# Nanobody design against lumazine synthase

The target is an archaeal 6,7-dimethyl-8-ribityllumazine synthase.

Target sequence: MSKKYKIGMVAAEFNFEVTSLMIQRAEAEADFLDVEISRRILVPGVFDMPLAIKTLLKDPEIDAVITLGAVIQGETKHDEVVVAQASRKIMDLSMDFDKPVAFGVTGPGMTELQALDRIEKGRDVVDVVVKMLKRLEGQ

Starting nanobody, numbered sequentially along the chain: QVQLVESGGGLVQAGGSLRLSCAASGITESPVAMAWYRQDPGKQRALVARIFPSGRTIYDDSVKGRFTISRDNAKNTVHLQMNSLKPEDTAVYYCNAFSKSTLYLYWGQGTQVTVSS

Co-folded model of the target and the binder:
Amino acid sequence: MSKKYKIGMVAAEFNFEVTSLMIQRAEAEADFLDVEISRRILVPGVFDMPLAIKTLLKDPEIDAVITLGAVIQGETKHDEVVVAQASRKIMDLSMDFDKPVAFGVTGPGMTELQALDRIEKGRDVVDVVVKMLKRLEGQ
Amino acid sequence: QVQLVESGGGLVQAGGSLRLSCAASGITESPVAMAWYRQDPGKQRALVARIFPSGRTIYDDSVKGRFTISRDNAKNTVHLQMNSLKPEDTAVYYCNAFSKSTLYLYWGQGTQVTVSS
Repeated sequence: MSKKYKIGMVAAEFNFEVTSLMIQRAEAEADFLDVEISRRILVPGVFDMPLAIKTLLKDPEIDAVITLGAVIQGETKHDEVVVAQASRKIMDLSMDFDKPVAFGVTGPGMTELQALDRIEKGRDVVDVVVKMLKRLEGQ
Repeated sequence: QVQLVESGGGLVQAGGSLRLSCAASGITESPVAMAWYRQDPGKQRALVARIFPSGRTIYDDSVKGRFTISRDNAKNTVHLQMNSLKPEDTAVYYCNAFSKSTLYLYWGQGTQVTVSS
């Protein structure tokens, strides 16, 4: 009898109008793939994600974690550094807990044409963790 | 429990108007991000209008200038004023609300809008 995957979500409060749409897209994809986003943690910003991710990874009921956030240009002079450091730590956490963690943090969109790509990141992170879970299960 | 209840649907002749309302209960924060979607038979729900906590609004191109989304700050209620209705506007209309405190999207049960020519 197959187990329904349970996904933890960490969302950034920063630029929440964009992040909230990303979350809604992630929920739609999870419903489509028949997986559950069962725990959700809101954090102030991208820098704060690693502790929340670790909290979710420690939960034996959580199979994978997705992260969602948007960095607004000009809110910090260190946006690239913050994103790079968070991304690096997230990879470490995934390896430390042997669970997929998808990084769904986008930089500031500069054009209306990029707005749809920001929202679709919500679909992408769910797709990535489900693909990883299924492919690793075969090992 | 969070509940969203739509009202105001019905039958109207082309060129007429309807006002949809959606009352939200059980959501602890205010203002709440809310939206109206429509569903045609056999199709996925499509965005009609959205209002963010900031008051910013987004409309589908097909309804711009005819529909207005608004929020009643004294009540957890959102409205969709639908003017200059066309037969193509016939659909089931759903409201939803996204709670920042729970990070969940909640849906109403829908209300039928039928526009006759």

All structures and binding effects described here are computed, not measured.

## CDR1 and CDR3 at the helical surface

The first candidate carries V32F in CDR1 and L105S in CDR3, and the result is a predicted gain. Binder V32 has no lasting contact, whereas the larger F32 reaches target F16, E17 and S20. Binder L105 rests against target Q24, but serine hydrogen-bonds to both Q24 and E27, and a backbone bond to E27 also forms. Elsewhere, binder N96 bonds to target Q24 and binder L103 reaches target I41. Added burial and better polar pairing are both plausible causes. This candidate becomes the template, the design on which further mutations are made.

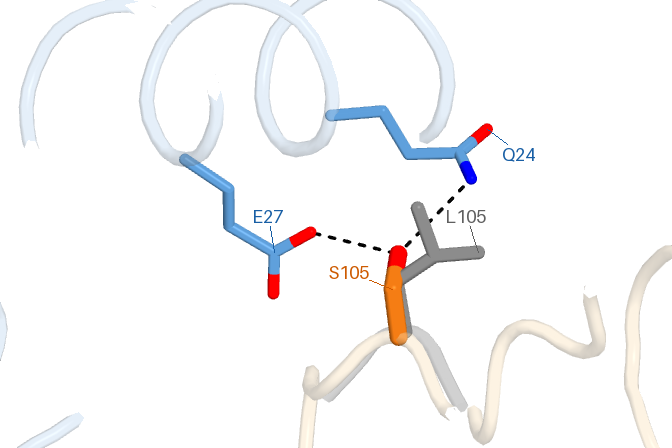
L105S beside target Q24 and E27, with the old side chain gray, the new one orange and target residues blue. Only one of the repeated predictions is pictured each time, with dashes for its possible hydrogen bonds; some don't hold up in repeat predictions, and the text doesn't count them.

## CDR3 along the target's strands

L103V, in CDR3, gives a large predicted loss. In the template, the leucine nestles among target M9, F16, R40, I41 and L42 while its backbone hydrogen-bonds to R40. With valine, the complex cannot be modelled reliably. A shorter side chain that branches next to the backbone may fit this largely hydrophobic patch poorly.

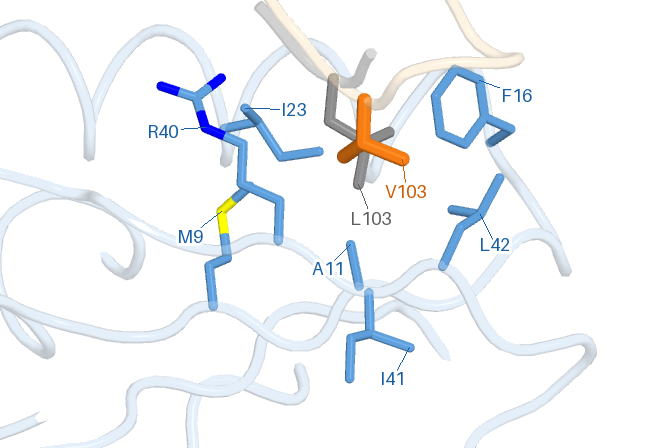
L103V with target M9, F16, R40, I41 and L42.

A large predicted loss also follows from L103I. Isoleucine keeps the backbone bond and most of leucine's neighbours, but loses target I41, and binder F52 parts from target L21. These modest changes do not fully explain the outcome. Since isoleucine is as large as leucine and branches like valine, shape probably matters more than volume here.

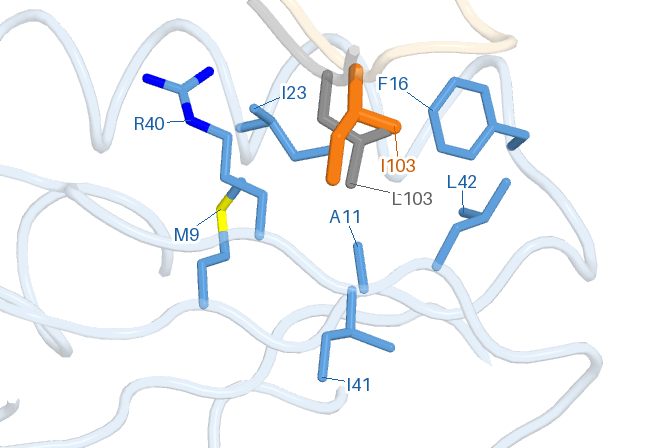
L103I with target M9, F16, R40, I41 and L42.

Combining F52Y in CDR2 with L103I produces a large predicted loss. Binder F52 normally lies against target E17 and L21, but this candidate has no dependable placement in which to examine the tyrosine. Because L103I is costly alone, the added hydroxyl cannot be judged. The template keeps F52 and L103.

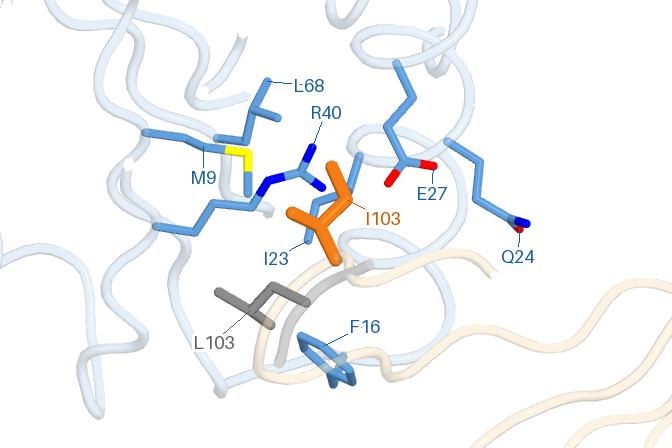
L103I overlaid on the template's pose, near target M9, F16, I23 and R40.

## The loops around target R40, E17 and Q24

A33N in CDR1 and Y104R in CDR3 together bring a predicted gain. Binder A33 makes no regular contact, while asparagine just brushes target S20 and Q24, polar residues that suit its amide. Binder Y104 leans on target R40 and hydrogen-bonds to the backbone of target I37. Arginine gives up that bond and stays against R40, despite their like charges. The contacts offer no clear explanation, and neither mutation can be credited alone. Both enter the template.

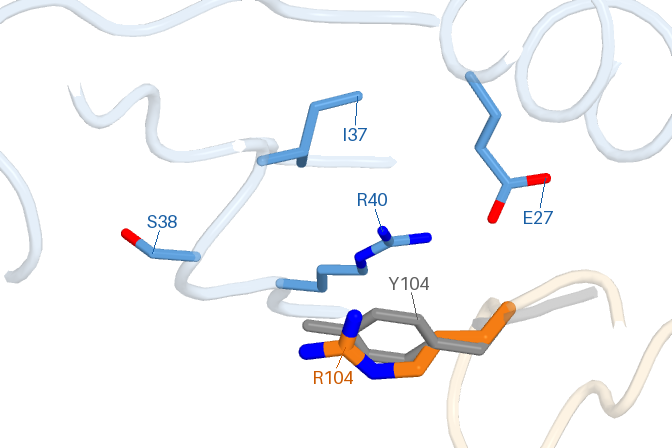
Y104R with target E27, I37, S38 and R40.

The next candidate pairs R56W in CDR2 with F98H in CDR3, for a large predicted loss. In the template, binder R56 forms a salt bridge with target E17, and binder F98 covers target F16, S20, I23 and Q24. No trustworthy arrangement emerges for the mutant. Tryptophan cannot supply the charge and histidine is smaller and more polar than phenylalanine, so either could contribute.

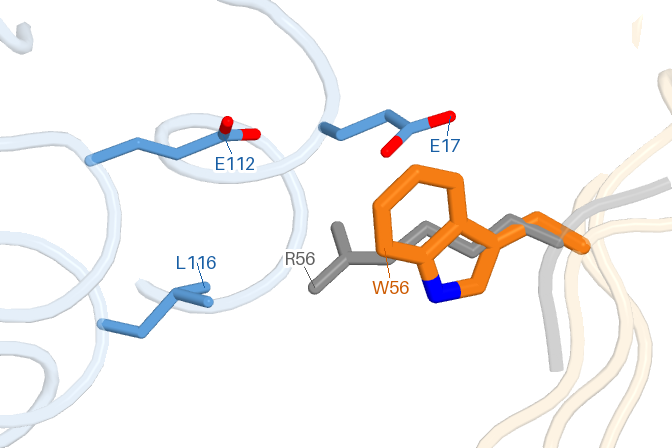
R56W overlaid on the template's pose, with target E17, E112 and L116.

With R50Q and S54D, both in CDR2, there is a predicted loss. Binder R50 lies along target L21 and hydrogen-bonds to target Q24, whereas glutamine only grazes them. Binder S54 hydrogen-bonds to target E17, and aspartate replaces that bond with a negative charge beside the glutamate. Repulsion and thinner packing are both reasonable suspects.

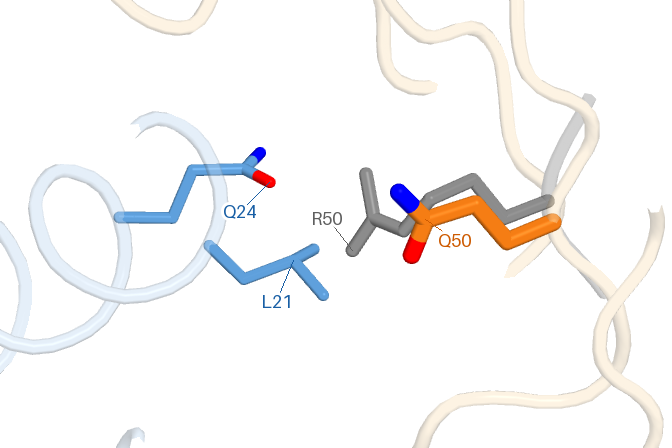
R50Q with target L21 and Q24.

S54R with S105H leads to a large predicted loss. Arginine might seem a natural partner for target E17, yet it finds no stable contact and the serine's bond is gone. Binder H105 keeps the backbone bond to target E27 and bonds to the backbone of target S20, but it presses against I23, Q24 and E27 without serine's side-chain bonds. Binder N96 and F98 both lose target Q24, suggesting that the ring disturbs its surroundings. New contacts from binder Y37 to target Q24 and binder Q44 to target R123 evidently do not compensate.

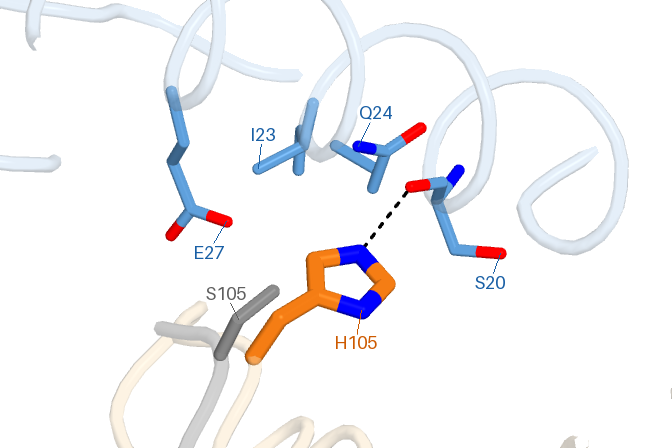
S105H with target S20, I23, Q24 and E27.

F52Y and L103I are next made on the template that carries N33 and R104, and again show a large predicted loss. The original side chains meet target E17 and L21 and the strand patch, respectively, while the mutant's position remains uncertain. The newer template does not rescue this pair.

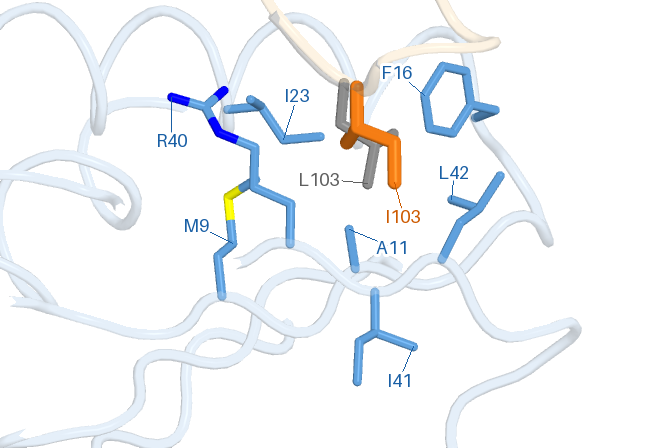
L103I among target M9, A11, F16, R40, I41 and L42.

## CDR1 and the surroundings of CDR2

P31I, in CDR1, yields a predicted gain. Neither proline nor isoleucine holds a contact with the target, so direct interactions do not account for it. Removing proline's backbone constraint may help the loop present its neighbours F32 and N33, though that is only an inference. I31 joins the template.

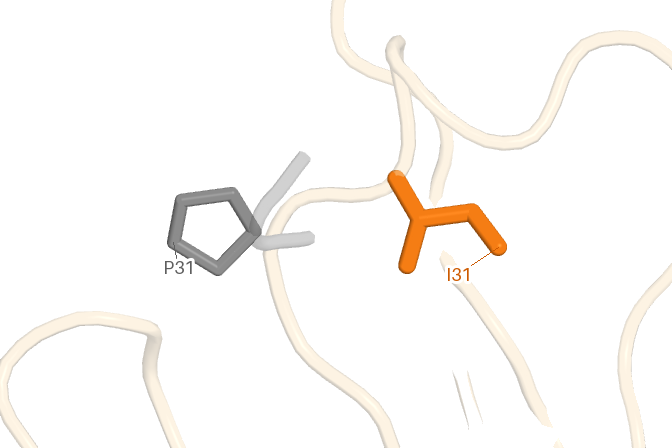
P31I, with the previous binder overlaid on the new pose and no target residue near enough to draw.

R50L leaves predicted binding essentially unchanged. In this template, binder R50 rests on target L21 without bonding to Q24, and leucine makes the same contact. The position seems to need a hydrocarbon surface more than a charge. The template retains R50.

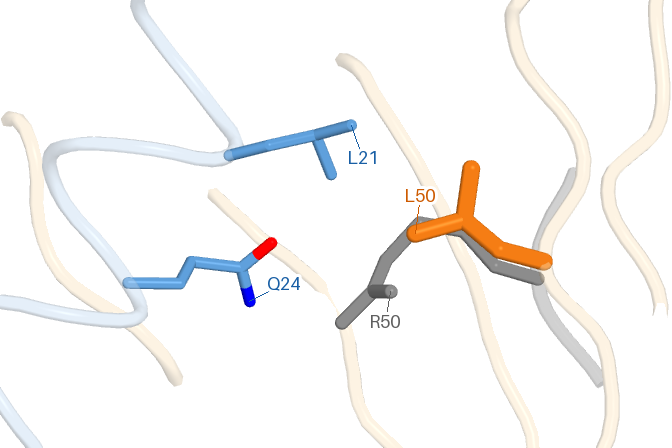
R50L with target L21 and Q24.

For F52V with S105F, the outcome is a large predicted loss. The smaller V52 still meets target E17 but no longer reaches L21. Binder F105 sits against target I23 and Q24, forfeiting all of serine's hydrogen bonds. Binder N33, N96 and F98 also lose their interactions with target Q24, although binder Y37 gains a bond to it. The resemblance to S105H suggests that rings crowd this polar site, but neither ring is tested alone.

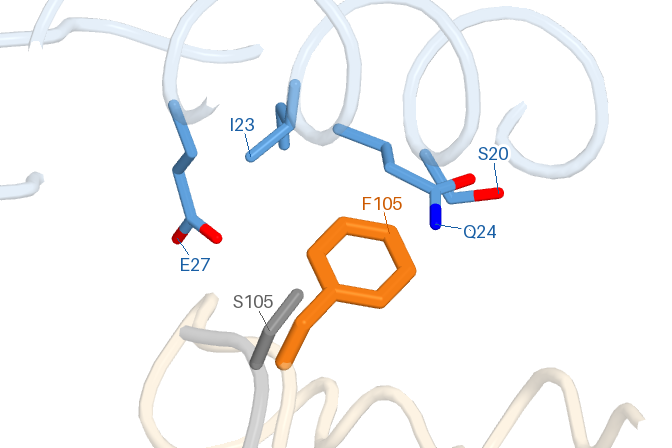
S105F with target S20, I23, Q24 and E27.

S54G and L103G together register a predicted loss. Binder G54 has no hydroxyl to offer target E17. Binder G103 retains the backbone bond to target R40 but none of leucine's packing, and binder K100 loses both its salt bridge to target E13 and its contact with L42. Even so, the loss is smaller than those seen with valine or isoleucine on an earlier template. An ill-fitting branch at position 103 may therefore cost more than an empty space.

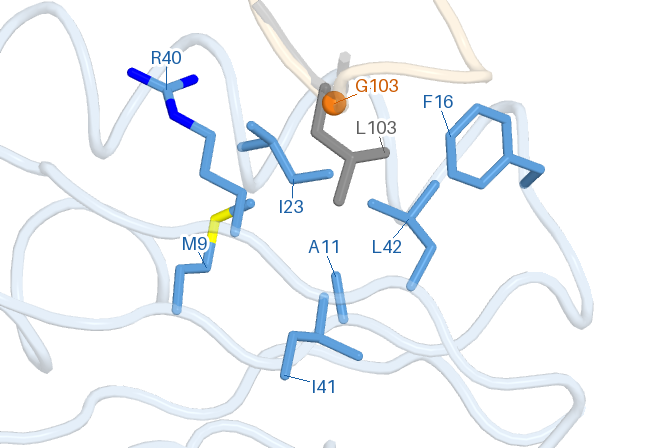
L103G with target M9, F16, R40, I41 and L42.

Introducing F52K and R56W into CDR2 causes a large predicted loss. The mutations remove the ring lying against target E17 and L21 and the arginine paired with E17, and the binder can no longer be placed with confidence. Both candidates containing W56 behave this way, but each has a second mutation, so the cause stays unresolved.

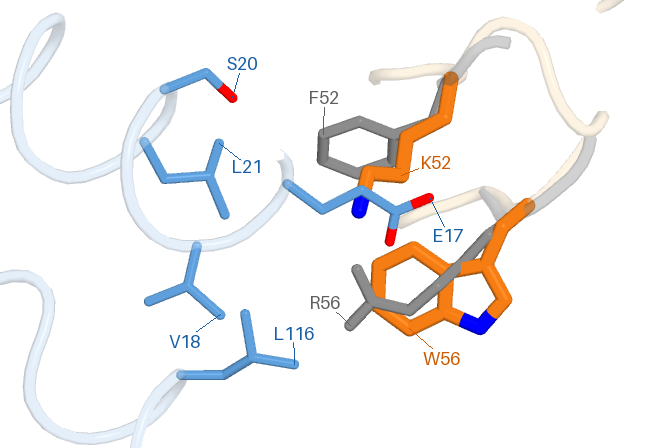
F52K and R56W overlaid on the template's pose, near target E17, V18, S20 and L21.

R56S, together with S101A in CDR3, makes no appreciable difference to predicted binding. Serine gives up the salt bridge and only skims target E17, while binder position 101 has no persistent contact before or after. Binder R50 regains a hydrogen bond to target Q24, which may offset the change. The salt bridge thus looks dispensable, and its absence alone is unlikely to explain the W56 results. The template stays as it is.

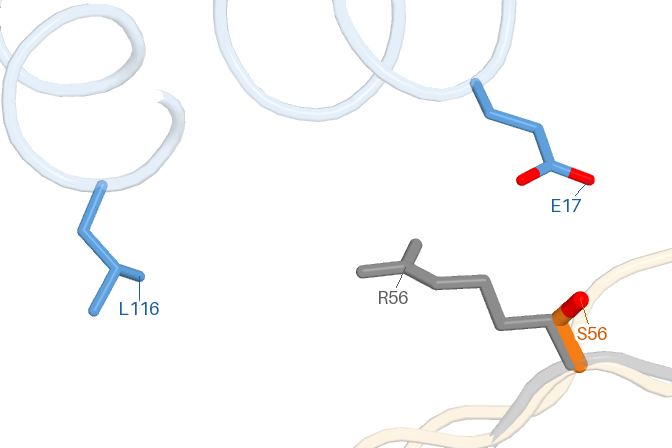
R56S with target E17 and L116.

## What the target asks of a binder

The best design carries P31I, V32F, A33N, Y104R and L105S. It has a confidently modelled interface and a large predicted gain over the starting nanobody.

Final sequence: QVQLVESGGGLVQAGGSLRLSCAASGITESIFNMAWYRQDPGKQRALVARIFPSGRTIYDDSVKGRFTISRDNAKNTVHLQMNSLKPEDTAVYYCNAFSKSTLRSYWGQGTQVTVSS

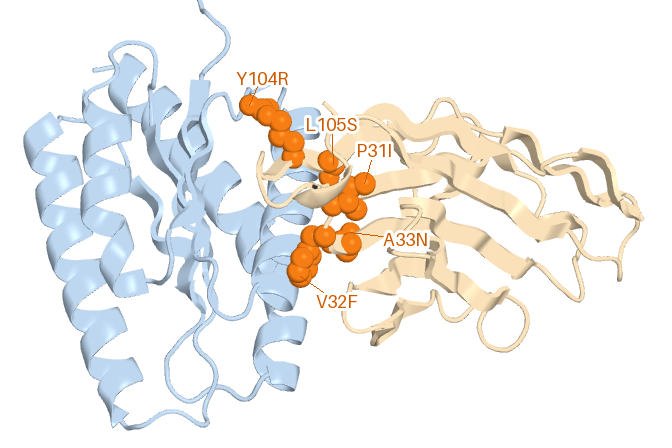
The final complex, with the target pale blue, the binder pale orange and the mutated side chains as orange spheres.

The predictions favor leucine at binder position 103, fitted among target M9, F16, R40, I41 and L42 with a backbone bond to R40. Next to it, binder K100 pairs with target E13. On the helical surface they favor phenylalanines at binder positions 32 and 98 around target F16 and S20, and at 52 against target E17 and L21, although none is tested in isolation.

Around target Q24, compact hydrogen-bonding residues are preferred. Binder N33, N96 and S105 all bond to it in the final model, with N33 also engaging target S20 and S105 engaging E27. Binder S54 provides a similarly small partner for target E17.

Isoleucine is favored over proline at binder position 31. Position 50 tolerates leucine, 56 appears to tolerate serine, and 104 accommodates arginine despite target R40. The clearest mutations to avoid are valine and isoleucine at 103. Paired mutations also argue, less firmly, against rings at 105, charges at 54, tryptophan at 56 and replacing F52 or F98.